# Nanobody mutations at a surface of the nitrite reductase small subunit

The binder covers a patch of strands, loops and one helix residue on the nitrite reductase (NADH) small subunit from Mycobacteriaceae. All structures and binding effects described here are computed, and none is measured. The binder is a 125-residue nanobody, numbered sequentially rather than by an antibody scheme.

Target sequence: MTLLNDVKTWTTACRYDFLIPNRGVGVLLPDGAQAALFRLDDGTVHAVGNIDPFSGAAVMSRGIVGDRGGRATVQSPIKKQAFALDDGTCLDDPDHSLPVYETRITPDGEVQLAS

Starting design: EVQLLESGGGLVQPGGSLRLSCAASGRTEYIQTVGWFRQAPGKGREFVATILIFIGRTYYGDSVKGRFTISRDNSKNTAYLQMNSLRAEDTAVYYCAASNIISPKYIGESYYDYWGQGTQVTVSS

This is the structural model for those sequences.
Amino acid sequence: MTLLNDVKTWTTACRYDFLIPNRGVGVLLPDGAQAALFRLDDGTVHAVGNIDPFSGAAVMSRGIVGDRGGRATVQSPIKKQAFALDDGTCLDDPDHSLPVYETRITPDGEVQLAS
Amino acid sequence: EVQLLESGGGLVQPGGSLRLSCAASGRTEYIQTVGWFRQAPGKGREFVATILIFIGRTYYGDSVKGRFTISRDNSKNTAYLQMNSLRAEDTAVYYCAASNIISPKYIGESYYDYWGQGTQVTVSS
Repeated sequence: MTLLNDVKTWTTACRYDFLIPNRGVGVLLPDGAQAALFRLDDGTVHAVGNIDPFSGAAVMSRGIVGDRGGRATVQSPIKKQAFALDDGTCLDDPDHSLPVYETRITPDGEVQLAS
Repeated sequence: EVQLLESGGGLVQPGGSLRLSCAASGRTEYIQTVGWFRQAPGKGREFVATILIFIGRTYYGDSVKGRFTISRDNSKNTAYLQMNSLRAEDTAVYYCAASNIISPKYIGESYYDYWGQGTQVTVSS
């Protein structure tokens, strides 16, 4: 079976070693969308949309990384709402979410996002 | 794509040890995680351990923490599960699994896209 709609474009964001744990970086994707990319204390990397849906501002890469109930989160620096990094869900308001982008690390140490 | 082949299973007495291997072949350069799951008779698959291939960080299920060690040899495209202090409740088919993406959901079966055929481990006195 072949999934015809699974075409992905992988964009190189940065080297893995550039990422400081719990600090985000902004990433411009080929379609003009902005992602916020985070490396966590456990070494994993996660990418969500950079637009805070409550303010409309591209600020999630400056958000505060935290943990709520065992789920890694990012809190907007402006509006305080926290979003789960695993699925983008706003934990304070379930009607809002961030897009989530798949991530990988290449053998030579580049972090890439799928869009 | 990616093919996974487990080996090293067998019959062992309680308190004994086994080392399982998971050899990856095919398009292995983008494998991000390798995990082990197990399925005992009449039970669902249980997360055992996972390793992040690039950074080498490891994670374990509570029932095996302290007794099992996952590792990898990237030059051989192979991950290992060293199982020490084995108990009867460790009896299961052990499956190797791999994913080409990184996600916090690595303890879940659905995170993994590639699966081996399984190797039987039997702990019996």

In the binder's CDR1, Tyr30 rests on target Arg104 and Thr106, while Gln32 meets target Arg104 and hydrogen-bonds to the Ile105 backbone. In CDR2, Phe54 and Ile55 share target Tyr16, and Arg57 and Tyr59 engage the target's Asp41–Asp42 loop. In CDR3, Ile101 touches target Glu102, Ile102 pairs its backbone with target Thr103, and Pro104 and Lys105 lie against target Asp86.

## Ile55→Thr/Tyr59→Gly

Ile55→Thr/Tyr59→Gly is a predicted loss for binding relative to the starting design. The smaller Thr55 keeps target Tyr16 but loses Gly43. Gly59 gives up the tyrosine's packing on target Asp42 and its hydrogen bond to that residue's backbone. Either loss could matter, and the starting design is retained.

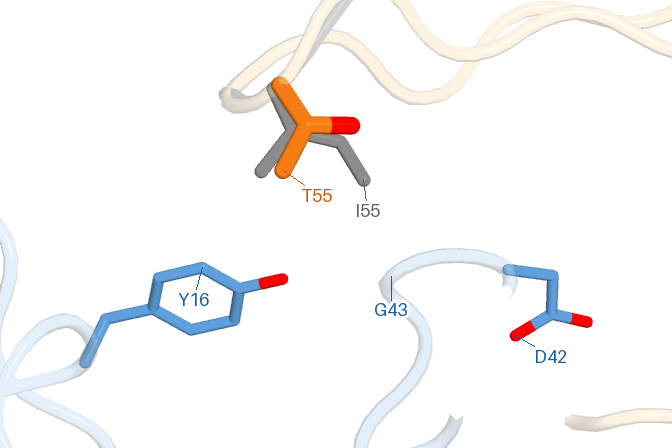
Ile55→Thr beside target Tyr16, Asp42 and Gly43, with the old side chain gray, the new one orange and target residues blue. Only one of the repeated predictions is pictured each time, with dashes for its possible hydrogen bonds; the discussion ignores those that don't recur across predictions.

## Tyr30→Ser/Ile101→Val

For the Tyr30→Ser/Ile101→Val variant, the computed result is a large loss of binding relative to the starting design. No reliable placement emerges, so the new contacts are unknown. Both side chains shrink, which may withdraw the ring's support from target Arg104 and Thr106 and reduce the cover over target Glu102.

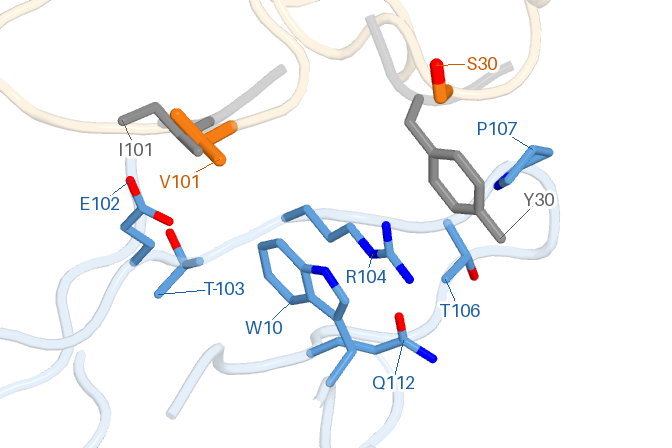
Tyr30→Ser and Ile101→Val with target residues including Glu102, Arg104 and Thr106.

## Tyr30→Asp/Lys105→His

For this binder, Tyr30→Asp/Lys105→His is expected to hinder binding greatly. The bound arrangement is again uncertain. Aspartate might complement target Arg104 in charge but lacks tyrosine's broad face, and histidine, mostly uncharged, is plausibly a poorer partner than lysine for target Asp86.

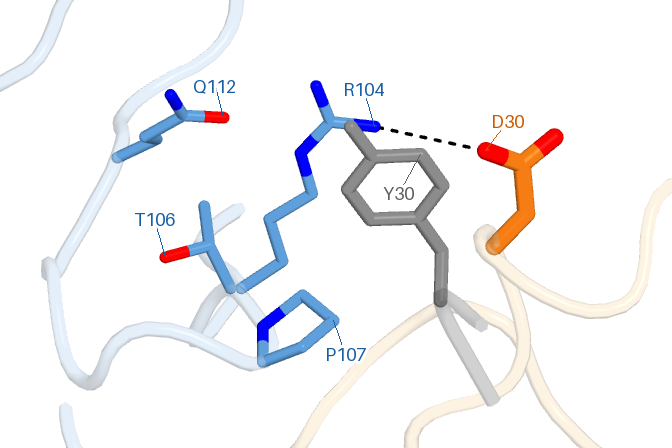
Tyr30→Asp near target Arg104, Thr106, Pro107 and Gln112.

## Ile102→Gln/Pro104→Ser

Against this target, Ile102→Gln/Pro104→Ser is modelled as favorable. Gln102 preserves the contact with target Thr44 and the backbone pairing with Thr103, while its packing shifts from target Arg104 and Ile105 to Val45 and Thr103. Where proline sat against target His46 and Asp86, Ser104 only grazes Thr44 and His46. Binder Ile101 also gains target Trp10.

An unbranched glutamine and release from proline's rigidity may let CDR3 settle better along the strands, although their contributions cannot be separated. Both mutations are carried forward in the best design so far.

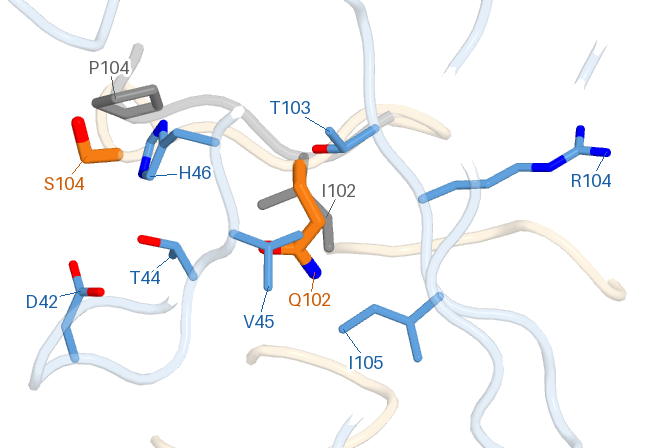
Ile102→Gln and Pro104→Ser among target residues including Thr44, Val45, His46 and Thr103.

## Tyr30→Asp/Ile101→Val

Tyr30→Asp/Ile101→Val is a loss for predicted binding compared with the best design so far. Asp30 fails to hold target Arg104 despite their opposite charges, and binder Gln102 loses target Val45. Val101 retains target Trp10 and Glu102, which makes the missing ring the likelier cause.

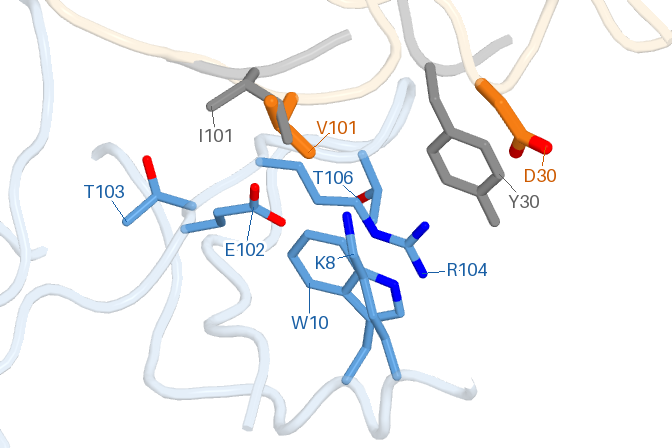
Tyr30→Asp and Ile101→Val with target residues including Trp10, Glu102 and Arg104.

## Phe54→Leu/Gln102→Ile

Modelled binding for the Phe54→Leu/Gln102→Ile variant falls far below that of the best design so far. The nanobody adopts a different pose. Phe54 lay against target Tyr16, Ile105 and Gly109, whereas Leu54 meets target Leu40, Asp42, Thr44, His46 and Ala72. Binder Ile102 touches only target His46, without the backbone pairing to Thr103. Isoleucine supported that pairing in the starting design, so loss of the aromatic ring may be what displaces the binder.

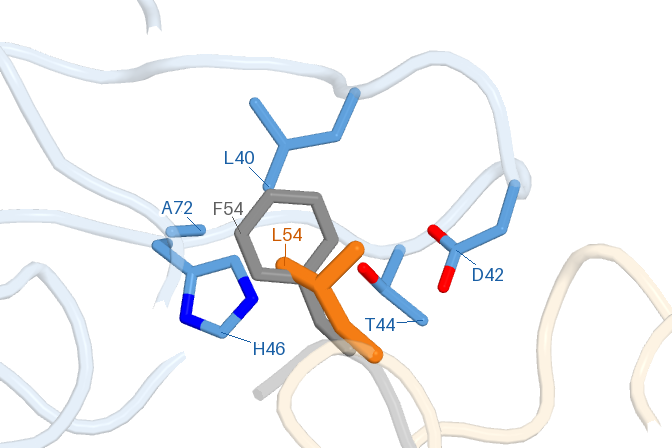
Phe54→Leu near target Leu40, Asp42, Thr44, His46 and Ala72, with the old binder laid onto the new pose.

## Glu29→Ser/Ser104→Asn

In this nanobody, Glu29→Ser/Ser104→Asn is predicted to hinder binding severely. The variant has no dependable bound structure. Beforehand, Glu29 in CDR1 only brushed target Pro107, and Ser104 was similarly peripheral at target Thr44 and His46. Such light contacts do not explain the size of the loss.

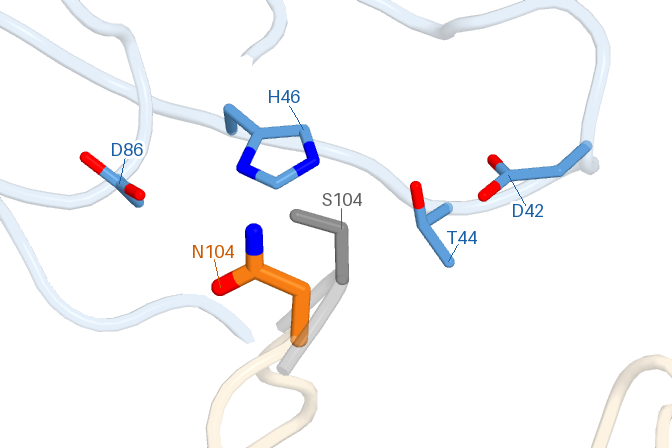
Ser104→Asn beside target Asp42, Thr44, His46 and Asp86.

## Tyr30→Gln/Ser104→His

Tyr30→Gln/Ser104→His is computed to be unfavorable for binding. Gln30 loses target Arg104. The larger His104 reaches target Asp86, but binder Lys105 leaves it, suggesting that one contact merely replaces another. Elsewhere, binder Ile55 gains target Thr44 and binder Gln102 loses target Val45.

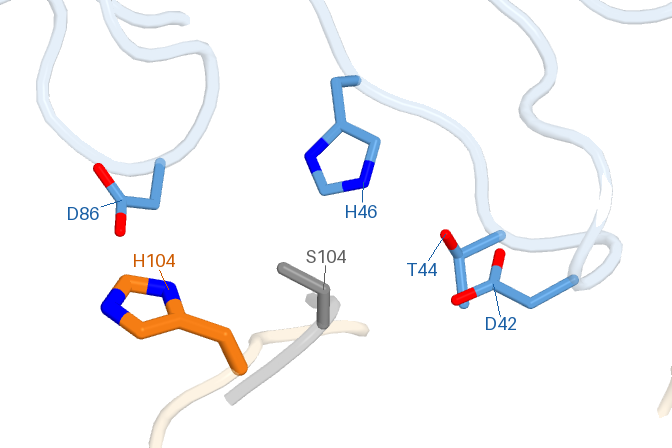
Ser104→His beside target Asp42, Thr44, His46 and Asp86.

## Ile55→Thr/Ser103→Asn

Ile55→Thr/Ser103→Asn is predicted to be roughly binding-neutral and is not carried forward. Thr55 again keeps target Tyr16 and loses Gly43. In CDR3, Asn103 skims target Thr44, as serine did, and also His46, while binder Tyr106 gains target Thr44. This tolerance of threonine hints that Tyr59→Gly drove the earlier loss, though the new contacts could be compensating here.

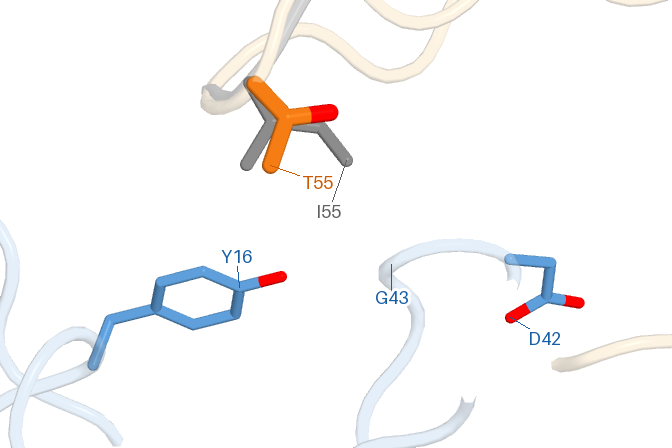
Ile55→Thr next to target Tyr16, Asp42 and Gly43.

## Gln32→Tyr/Ser104→His

For the Gln32→Tyr/Ser104→His variant, the expected result is a large loss of binding relative to the best design so far. The binder cannot be placed with confidence. Gln32 had hydrogen-bonded to the backbone of target Ile105, a geometry that bulky tyrosine is unlikely to reproduce. Binder His104 may add to the cost.

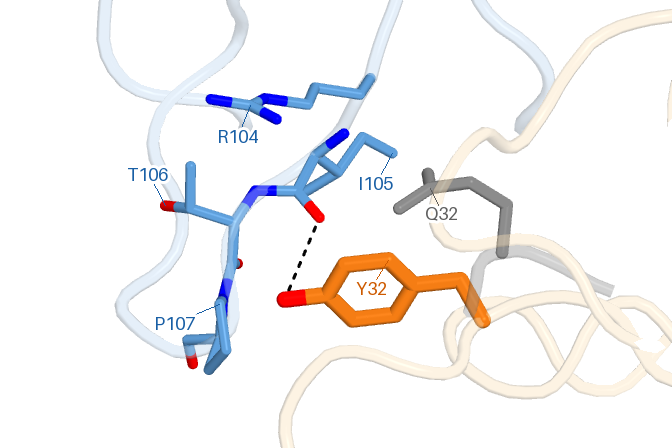
Gln32→Tyr alongside target Arg104, Ile105, Thr106 and Pro107.

## Ile101→Leu/Lys105→Glu

For this binder, Ile101→Leu/Lys105→Glu hinders modelled binding. Leu101 keeps target Glu102 but loses Trp10. Glu105 abandons target Asp86, consistent with repulsion between carboxylates. Binder Gln102 also loses target Val45 and its backbone bond to Thr103, so the disturbance extends along CDR3.

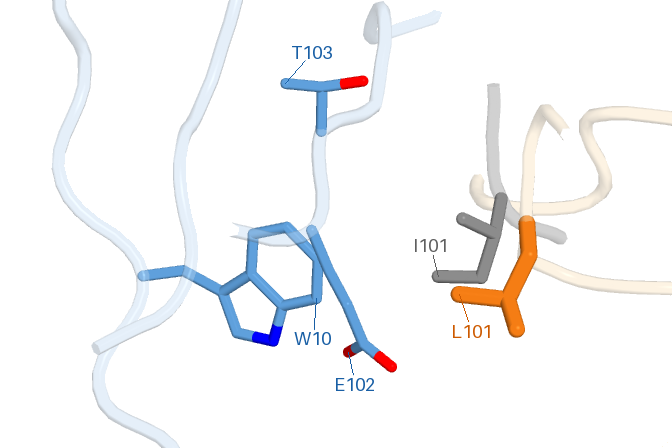
Ile101→Leu near target Trp10, Glu102 and Thr103.

## Ile55→Asp/Arg57→Tyr

Against this target, Ile55→Asp/Arg57→Tyr is predicted to be strongly unfavorable. No trustworthy pose results. Ile55 had covered target Tyr16 and Gly43, while Arg57 lay on target Asp42 and bonded to the Asp41 backbone. Adding a negative charge and removing a positive one probably suits this acidic loop poorly.

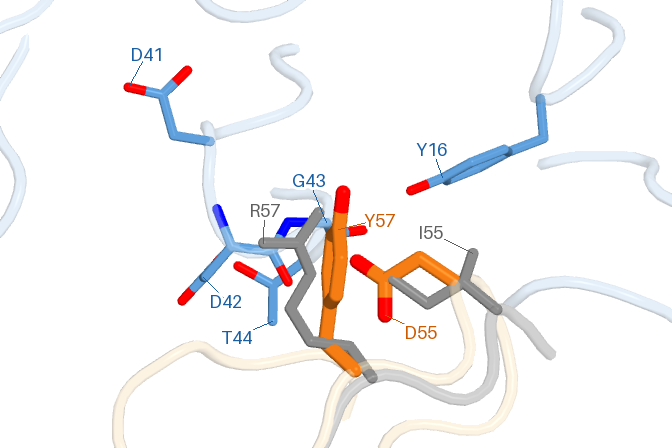
Ile55→Asp and Arg57→Tyr near target Tyr16, Asp41 and Asp42, with the variant laid onto the earlier design's pose.

## Tyr30→Lys/Ile101→Val

Tyr30→Lys/Ile101→Val is a computed loss for binding. Lys30 lacks the ring, brings a like charge toward target Arg104 and forms no lasting contact. Val101 still meets target Trp10 and Glu102, but binder Gln102 and Lys105 lose target Val45 and Asp86, respectively.

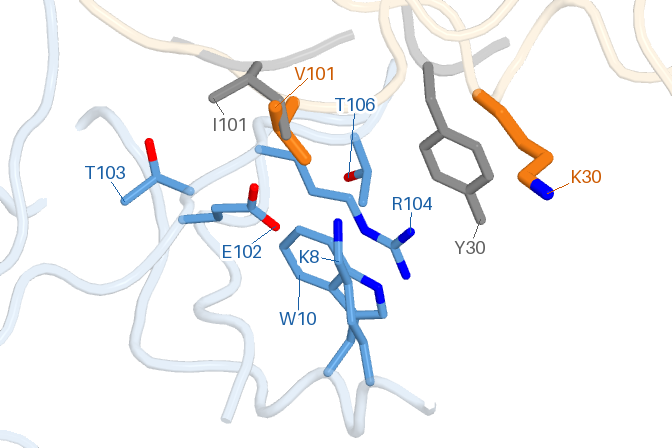
Tyr30→Lys and Ile101→Val with target residues including Trp10, Glu102 and Arg104.

## Tyr30→Gly/Ser104→Thr

Predicted binding for the Tyr30→Gly/Ser104→Thr variant is weaker than for the best design so far. Gly30 scarcely reaches target Arg104, and Thr104 loses serine's faint contacts with target Thr44 and His46. Binder Ile101 leaves target Trp10 and Glu102, and binder Gln102 no longer pairs with the target Thr103 backbone, suggesting a generally looser CDR3.

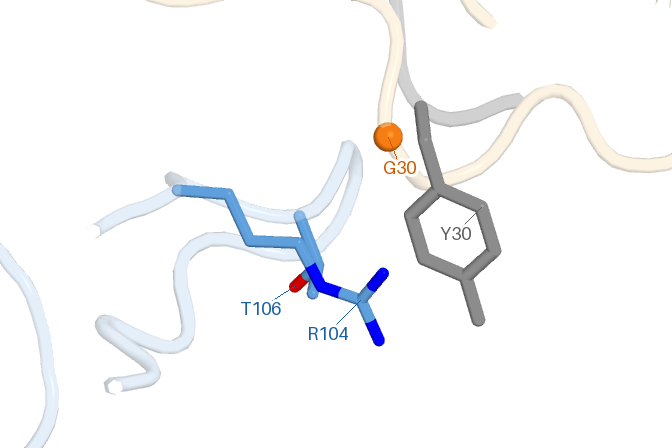
Tyr30→Gly beside target Arg104 and Thr106.

## Ile101→Val/Lys105→Arg

In this nanobody, Ile101→Val/Lys105→Arg is expected to help binding greatly, and both mutations are carried forward. Where lysine simply rested against target Asp86, Arg105 adds a salt bridge. Binder Tyr106 gains a hydrogen bond to target Asp42 and packing against Thr44. Val101 keeps target Glu102 but gives up Trp10.

Arginine's long reach and flat guanidinium group suit a carboxylate, making the salt bridge a plausible source of the gain. Valine also appears in losing variants, but always alongside a Tyr30 mutation, so its own effect is unresolved.

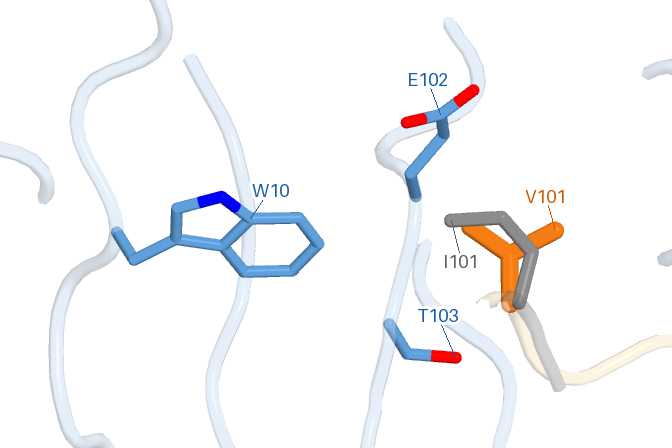
Ile101→Val near target Trp10, Glu102 and Thr103.

## Ser103→Gly/Ser104→Ala

Ser103→Gly/Ser104→Ala is modelled as strongly unfavorable relative to the best design so far. Before and after, binder position 103 grazes target Thr44 and His46, and position 104 grazes target His46 and Asp86. The contacts therefore offer no explanation, though the serines may help maintain the loop's shape.

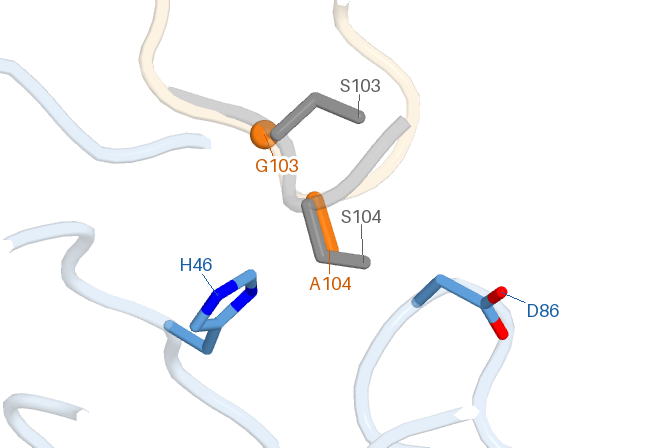
Ser103→Gly and Ser104→Ala beside target His46 and Asp86.

## The design with Ile101→Val/Ile102→Gln/Pro104→Ser/Lys105→Arg

The best design overall carries these four CDR3 mutations. It is predicted to bind far better than the starting design, with a confidently modelled interface.

Final design: EVQLLESGGGLVQPGGSLRLSCAASGRTEYIQTVGWFRQAPGKGREFVATILIFIGRTYYGDSVKGRFTISRDNSKNTAYLQMNSLRAEDTAVYYCAASNVQSSRYIGESYYDYWGQGTQVTVSS

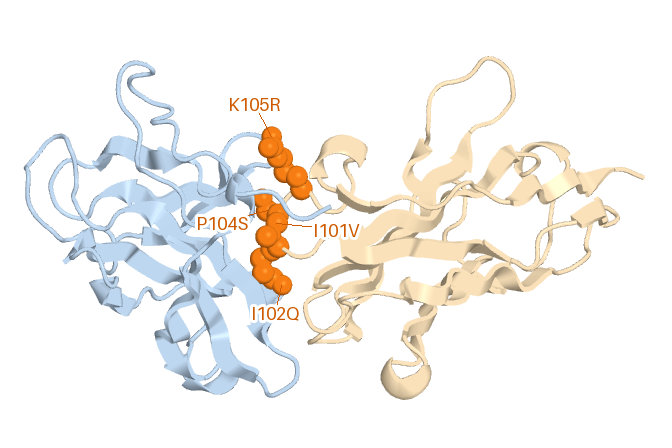
The whole final complex, with the target pale blue, the binder pale orange and side chains that differ from the start as orange spheres.

## What the target wants from a binder

In CDR3, the predictions favor a compact hydrophobic residue at 101 against target Glu102, and glutamine at 102, which pairs its backbone with target Thr103 and, in the final design, hydrogen-bonds to the Val45 backbone. They also favor arginine at 105 for target Asp86 and tyrosine at 106 for target Asp42 and Thr44. In the other loops, they favor aromatic Tyr30 on target Arg104, the Gln32 amide at the target Ile105 backbone, aromatic Phe54 against target Tyr16, Ile105 and Gly109, and an uncharged residue at 55 with positive Arg57 beside the acidic loop.

Because every variant pairs two mutations, preferences at single positions remain inferences. The predictions argue against removing the rings at binder positions 30 and 54, enlarging position 32, or placing acidic side chains near target Asp41, Asp42 or Asp86. They also favor keeping binder Ser104, since every variant that replaces it fares worse despite its light contact with the target.